# Designing a nanobody against a LysR family transcriptional regulator

The target was a LysR family transcriptional regulator from Comamonas thiooxydans.

Target sequence: MSKIDRVLRSNLKLRHLQLLVALDQFRHLGRAAEFLAVTQPAVSKTLAEVERMLGMVLFERSTRGTEPTAAGVSMVRFARSVLAGFERTRDEMAAEASGARGRTTKKQVRMQKSP

Starting nanobody, numbered sequentially along the chain: QVQLQESGGGLVQAGGSLRLSCAASERISNSYVIGWFRQGPGKEREFAAAIDFFLEQTYYADSVKGRFTISRDNDKNTVYLQMNSLKPDDTAVYYCAARRFSLSGSVYGPESYDYWGQGTQVTVSS

Backbone model:
Amino acid sequence: MSKIDRVLRSNLKLRHLQLLVALDQFRHLGRAAEFLAVTQPAVSKTLAEVERMLGMVLFERSTRGTEPTAAGVSMVRFARSVLAGFERTRDEMAAEASGARGRTTKKQVRMQKSP
Amino acid sequence: QVQLQESGGGLVQAGGSLRLSCAASERISNSYVIGWFRQGPGKEREFAAAIDFFLEQTYYADSVKGRFTISRDNDKNTVYLQMNSLKPDDTAVYYCAARRFSLSGSVYGPESYDYWGQGTQVTVSS
Repeated sequence: MSKIDRVLRSNLKLRHLQLLVALDQFRHLGRAAEFLAVTQPAVSKTLAEVERMLGMVLFERSTRGTEPTAAGVSMVRFARSVLAGFERTRDEMAAEASGARGRTTKKQVRMQKSP
Repeated sequence: QVQLQESGGGLVQAGGSLRLSCAASERISNSYVIGWFRQGPGKEREFAAAIDFFLEQTYYADSVKGRFTISRDNDKNTVYLQMNSLKPDDTAVYYCAARRFSLSGSVYGPESYDYWGQGTQVTVSS
């Protein structure tokens, strides 16, 4: 089973993806923890859990802090894409549930594309 | 404290173009989202476009998609809204706004934005 297939079958959560992006943005566990409003040990524990689920090392410590591996760069790019997709979908779902969106007066039905 | 100042508004004929600028008082951190909102005569303030520096993504209202392009300068203290193929319905006061990225906030909702500029008038004549 390929490593990418493990991503598709994993229990990855949106907050795991946010953590990966924050680690890439700040390159420092403490600064990422501050941004995420959690403790640094919590960031470290969550990163280890994500790495275990995927069977990949995503970030390594260096003299300048925390650096992404090649797999880490790829997973951060994936994480950004998924979180953006969630943002777009969340707005559509909220508007359907309540009928209130704070948007233009006209909407067109959006067709979803197959892969 | 981020202070925002819009510029570049004005009068333009339908089909024309304008570029709006949103200048920030300091370099915009990569943890921020910058949005453009507009308020037409007798209407509520509505979302037009946003650039999310944390997710490295751009967002557009359906009414402007394909015509408007949001971007930032190399110094990361100015965000631009390039508006092409302008229509009379695009007439509005355009506001730029800023917020930190959060999973609990919506890029589309003005209530999620903490800092606002004064606005710049765009008028599109037929």

Every structure and binding outcome described here was computed, not measured.

## The CDR2 and CDR3 loops

The first trial, F54L+G105K+V107Y+Y108D, gave a large predicted loss. In the parent sequence, CDR2 residue Phe54 had rested against target Gln18, Val21, Ala22, Gln25 and Phe35, with backbone hydrogen bonds to Gln25 and Arg80. In CDR3, the backbones of Gly105 and Val107 had bonded to target Arg90 and Glu87, respectively, and Tyr108 had lain against Asp91. The variant could not be placed reliably. Shrinking Phe54 and putting an acid near Asp91 were both plausible causes, but neither was isolated.

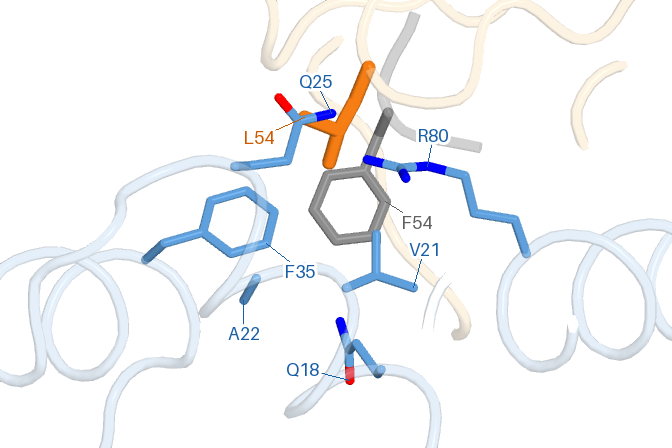
F54L overlaid on the parent pose near target Gln18, Val21, Ala22, Gln25, Phe35 and Arg80, with the old side chain gray, the new one orange and target residues blue. The close-ups each come from a single predicted structure, whose polar contacts are dashed; the text follows the consensus of the predictions, so the two can differ.

R100E, in CDR3, was predicted to be neutral and was not kept. Arg100 had only grazed target Phe35, whereas the glutamate packed against it. The nanobody also shifted, and CDR1 residue Asn30 lost a hydrogen bond to target Gln25, so the changes may have cancelled.

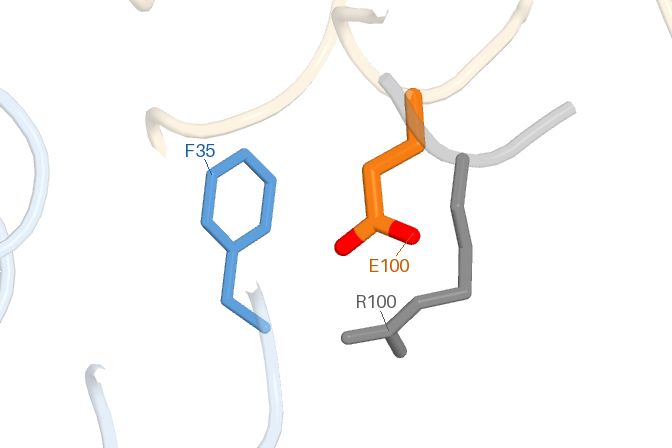
R100E beside target Phe35.

F53A+F54I+Y59W was computed to be strongly unfavorable, with no dependable binding mode. Within CDR2, Phe53 had made a backbone hydrogen bond to target Gln25, and Tyr59 had leaned on Glu87 and Arg88. Isoleucine probably covered the patch around target Val21 less well than the flat ring of Phe54, although the other mutations could have contributed.

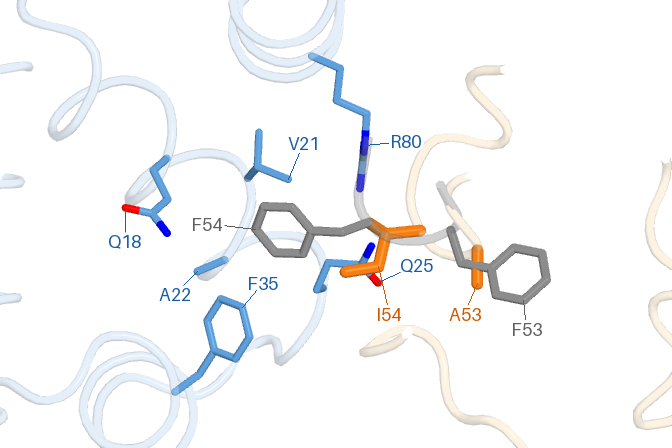
F54I and F53A overlaid on the parent pose, with target Gln18, Val21, Ala22, Gln25, Phe35 and Arg80.

Y59T alone was expected to reduce affinity. The placement of the nanobody became uncertain, perhaps because a short, branched threonine could not replace the ring lying along target Glu87 and Arg88.

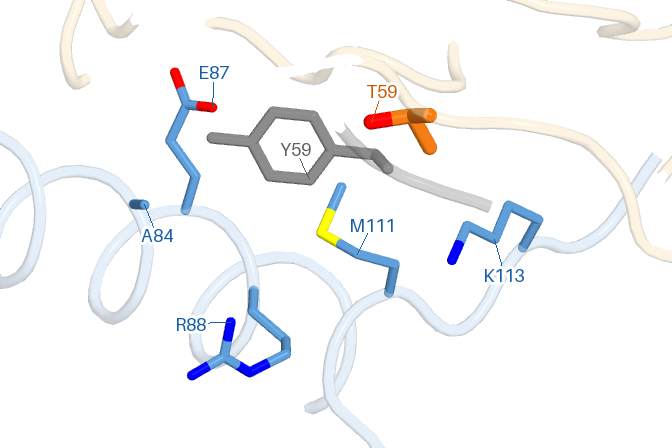
Y59T near target Ala84, Glu87 and Arg88.

L55M brought a large predicted loss. Leu55, in CDR2, had nestled against target Leu83 and Ala84, and with methionine no convincing complex emerged. Both side chains are hydrophobic, so I would infer that the compact, branched shape of leucine mattered here.

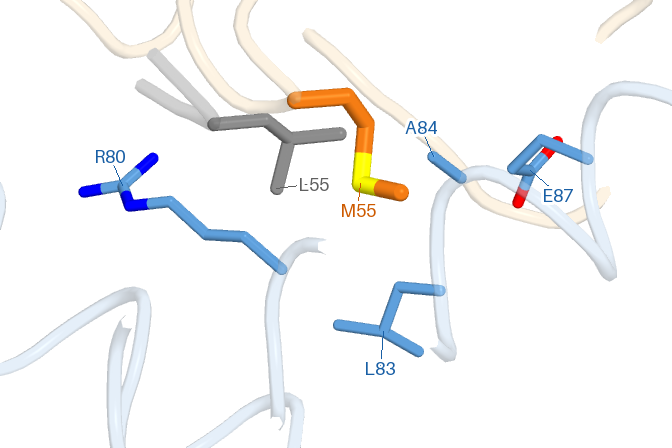
L55M near target Arg80, Leu83, Ala84 and Glu87.

Y59Q was predicted to be deleterious and left the pose unresolved. Glutamine reaches farther than threonine and can form hydrogen bonds, but neither offers an aromatic face. This suggested that target Glu87 and Arg88 were better served by a broad ring.

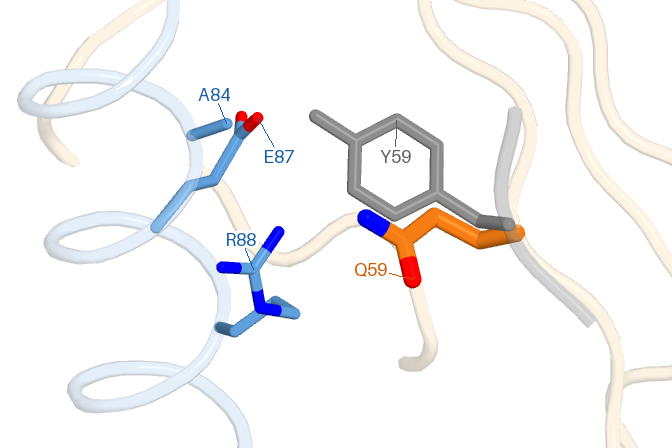
Y59Q near target Ala84, Glu87 and Arg88.

For E56Y+F101L+L103V+V107N, the computed outcome was strongly unfavorable. The mutations removed the salt bridge from CDR2 residue Glu56 to target Arg80 and made the Val107 position, next to target Glu87, polar. They also shortened two CDR3 side chains: Phe101, which had covered target Gln18 and Phe35, and Leu103, which had touched Gln18. Without a trustworthy model, the loss could not be apportioned.

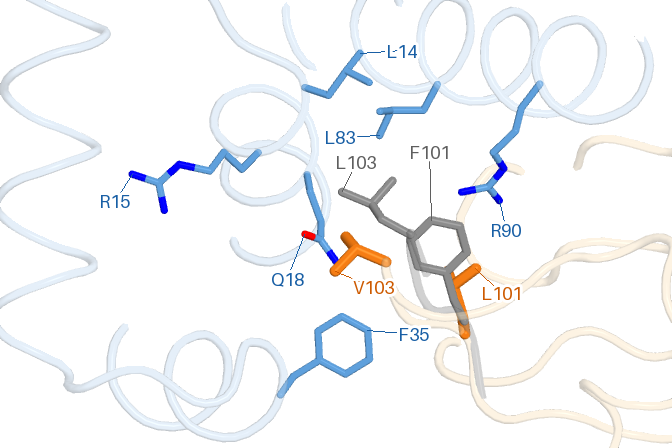
L103V and F101L overlaid on the parent pose, with target Leu14, Arg15, Gln18, Phe35, Leu83 and Arg90.

S31F+L55W+T58S+F101L was expected to reduce affinity sharply. Ser31 in CDR1 had contacted target Phe35, and the backbone of Thr58 in CDR2 had bonded to Arg88. No reliable pose was found. Tryptophan may have been too bulky for the Leu55 site beside target Leu83 and Ala84, though it was never tested alone.

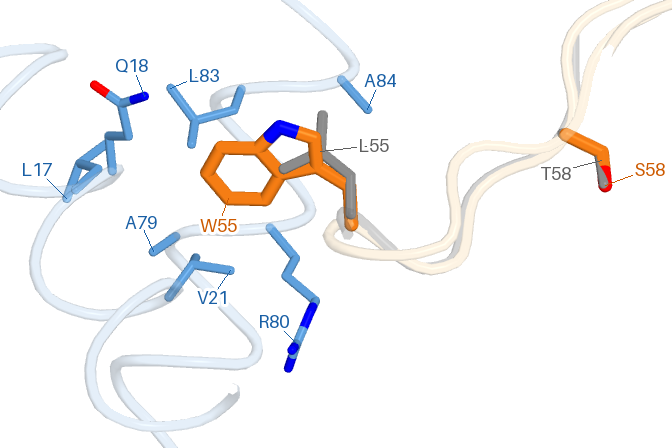
L55W and T58S overlaid on the parent pose, with target Leu17, Gln18, Val21, Ala79, Arg80, Leu83 and Ala84.

F53T+F54I+L55K+E56Q, a continuous stretch of CDR2, produced a large predicted loss and no well-defined complex. It removed both aromatic rings, put a charge at the position facing hydrophobic target Leu83, and neutralized the partner of target Arg80. Any of these might have contributed.

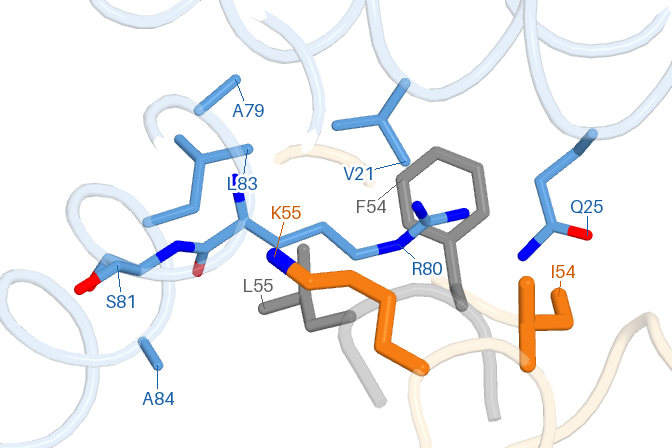
F54I and L55K overlaid on the parent pose, with target Val21, Gln25, Arg80, Leu83 and Ala84.

## CDR3 along target Glu87 and Arg90

S104Q was predicted to be beneficial and became the parent sequence. Serine and glutamine both merely brushed target Arg90, while the pose moved and binder Asn30 gave up a hydrogen bond to target Gln25. The contacts did not explain the gain.

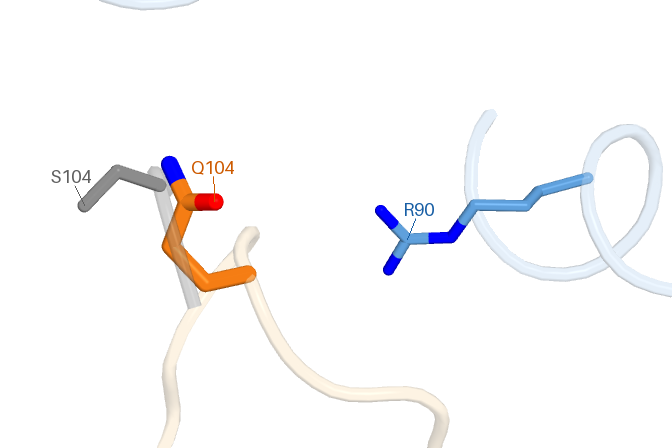
S104Q beside target Arg90.

V107H was computed to be unfavorable and was dropped. Histidine packed against target Glu87 as valine had, but the nanobody shifted. Binder Asn30 lost its backbone hydrogen bond to target Gln25, and Leu55 came away from Arg80. The larger ring may have preserved its local contact at the expense of the other loops.

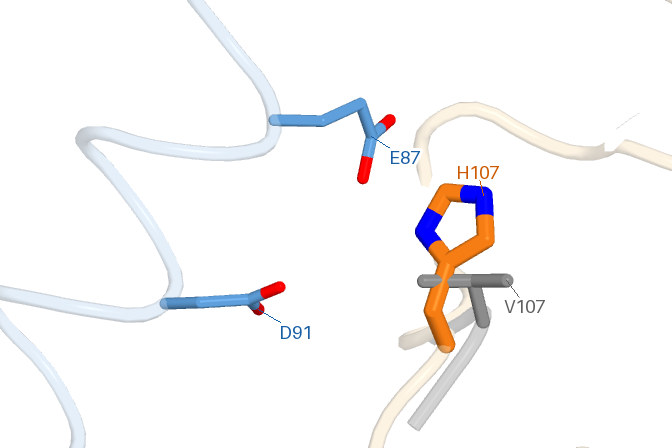
V107H near target Glu87 and Asp91.

## CDR2 at target Asp24, Gln25 and Arg80

E56R gave a predicted gain and was carried forward. Glu56 had formed a salt bridge with target Arg80. The arginine still packed against Arg80, despite their like charges, and reached a salt bridge with Asp24 and a hydrogen bond with Gln25. As the pose adjusted, binder Phe101 settled against target Gln18, Leu103 moved from Phe86 to Leu14, and Tyr108 met Glu87. The new contacts apparently outweighed the repulsion.

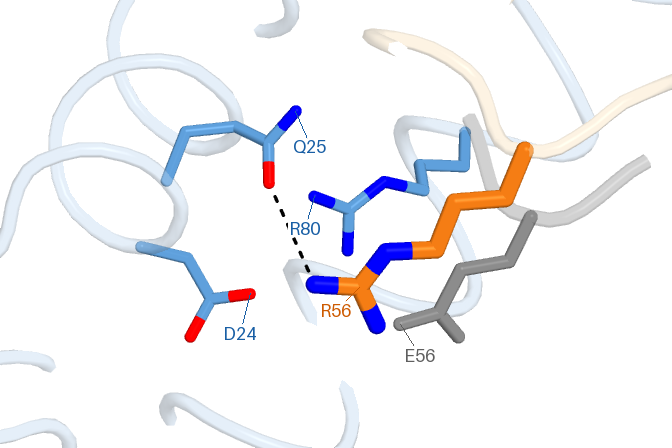
E56R among target Asp24, Gln25 and Arg80.

R56S was expected to reduce affinity, so the arginine stayed. Serine lost the links to target Asp24 and Gln25 and scarcely reached Arg80, while binder Tyr108 slipped off target Glu87. Relieving the repulsion was evidently not enough, and the position seemed to benefit from a long side chain.

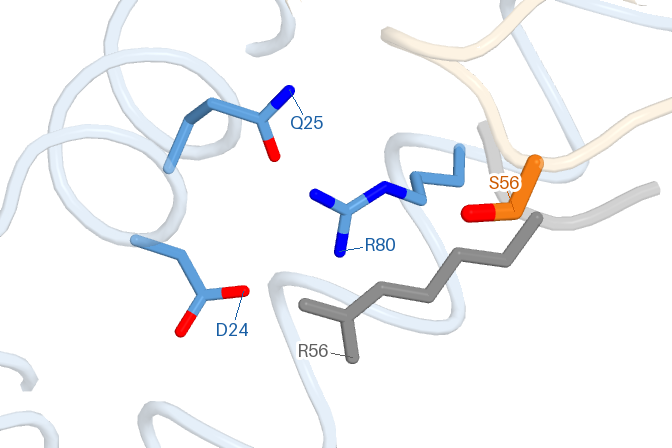
R56S among target Asp24, Gln25 and Arg80.

F54G was predicted to be severely deleterious, and the variant had no credible pose. Glycine removed the entire ring that had sat among target Gln18, Val21, Ala22, Gln25 and Phe35, and may also have loosened the backbone that bonded to Arg80. As a single mutation, it gave the clearest evidence that Phe54 served as an anchor.

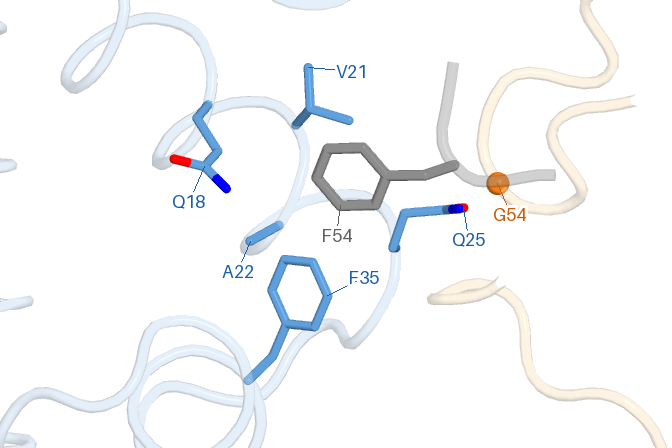
F54G overlaid on the parent pose, with target Gln18, Val21, Ala22, Gln25 and Phe35.

## Across CDR1, CDR2 and CDR3

N30G+Q57S+Q104Y was computed to be favorable and became the parent sequence. Gly30 kept the backbone hydrogen bond to target Gln25. Gln57 had packed against target Ala84 and bonded to Arg88, but serine hardly reached either, and Tyr104 only skimmed Arg90, as glutamine had. The pose shifted, binder Phe53 and Arg56 lost their hydrogen bonds to target Gln25, and Leu103 left Leu14. With contacts being lost, the reason for the gain remained unclear.

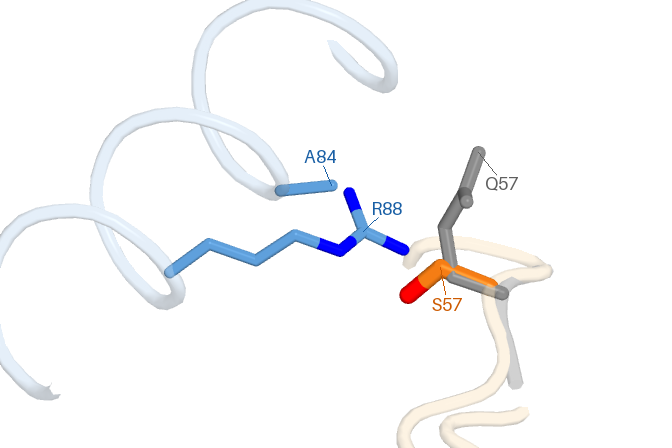
Q57S near target Ala84 and Arg88.

S31I+F53G+F101W+Y108K was expected to enhance affinity, and all four mutations were kept. Ile31 extended the serine's contact with target Phe35 to include Phe26. Trp101 still covered target Gln18 and Phe35 and added a hydrogen bond to Glu87, which phenylalanine's ring cannot make. Phe53 had been only marginally in contact, and Gly53 had no lasting partner. Lys108 gave up the tyrosine's packing against target Glu87 but stayed on Asp91 and bonded to it through the backbone.

In the adjusted pose, binder Tyr59 bonded to target Glu87 and Arg100 packed against Phe35. Against that, Phe54 left Gln18, Val107 lost a backbone bond to Glu87, and Asp52 came close to that same acidic residue. Better coverage of the target's aromatic patch plausibly helped, but no single mutation could be credited.

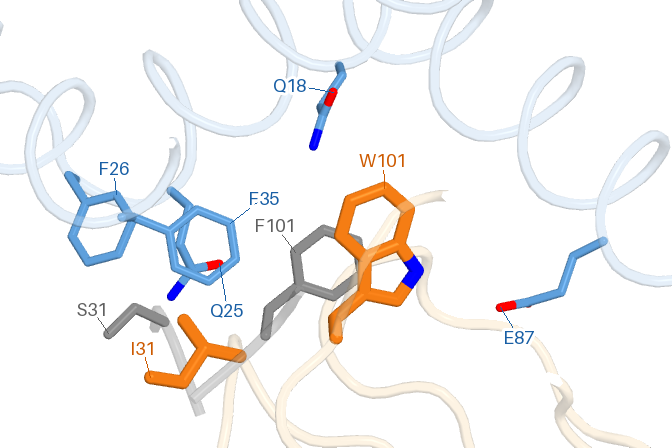
F101W and S31I with target Gln18, Gln25, Phe26, Phe35 and Glu87.

W101P caused a large predicted loss and was discarded. Proline still touched target Phe35 but lost the packing against Gln18 and the hydrogen bond to Glu87, and binder Arg100 came off Phe35. The indole had probably been bridging these target residues, and proline may also have constrained CDR3.

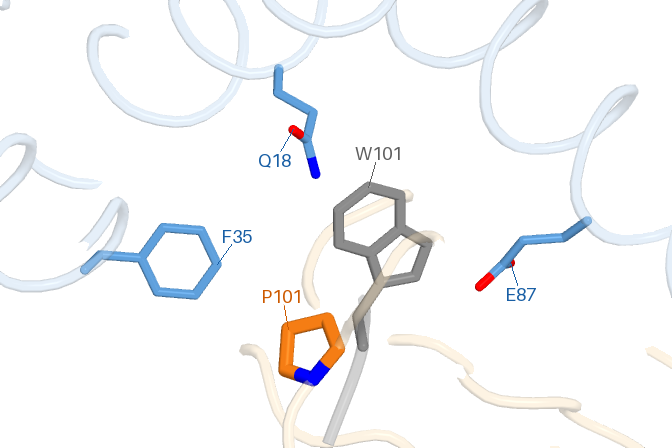
W101P with target Gln18, Phe35 and Glu87.

## What the target asks of a binder

The best design carried N30G+S31I+F53G+E56R+Q57S+F101W+S104Y+Y108K. It had a confidently modelled interface and a large predicted gain over the starting nanobody.

Its sequence: QVQLQESGGGLVQAGGSLRLSCAASERISGIYVIGWFRQGPGKEREFAAAIDGFLRSTYYADSVKGRFTISRDNDKNTVYLQMNSLKPDDTAVYYCAARRWSLYGSVKGPESYDYWGQGTQVTVSS

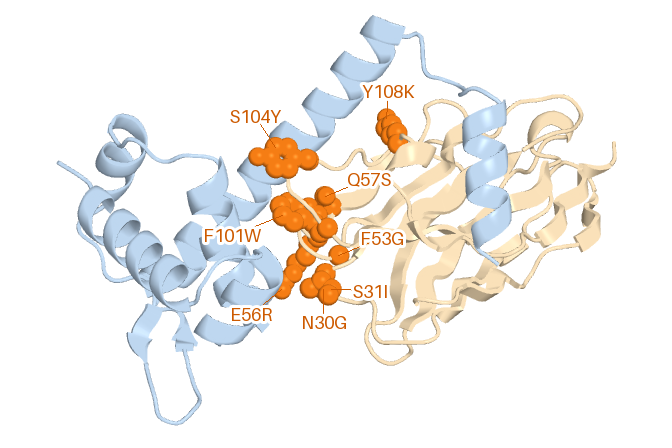
The whole final complex, with the target pale blue, the binder pale orange and side chains that differ from the start as orange spheres.

The predictions favor a binder built around CDR2, with the aromatic ring of Phe54 against target Val21, Ala22, Gln25 and Phe35, the branched Leu55 against Arg80, Leu83 and Ala84, and Tyr59 across Glu87 and Arg88. At position 56 they favor a long side chain, with arginine preferred, although its salt bridge to target Asp24 did not persist in the final model.

They also favor a large aromatic residue at 101, where tryptophan spanned target Gln18, Phe35 and Glu87. Hydrophobic Ile31 on target Phe26 and Phe35 looks useful, though it was not tested alone. Along the polar part of the site, the modelled interface used backbone hydrogen bonds from Thr58 to target Arg88, from Leu103 and Gly105 to Arg90, and from Val107 and Lys108 to Asp91. Binder Arg99 added a salt bridge to target Glu87, and Ser106 a hydrogen bond to Asp91.

The predictions argue against removing the rings at 54, 59 or 101, exchanging Leu55 even for methionine, shortening Arg56 to serine, or replacing Val107 with histidine. Positions 30, 53, 57, 100 and 104 appear to leave more room for variation.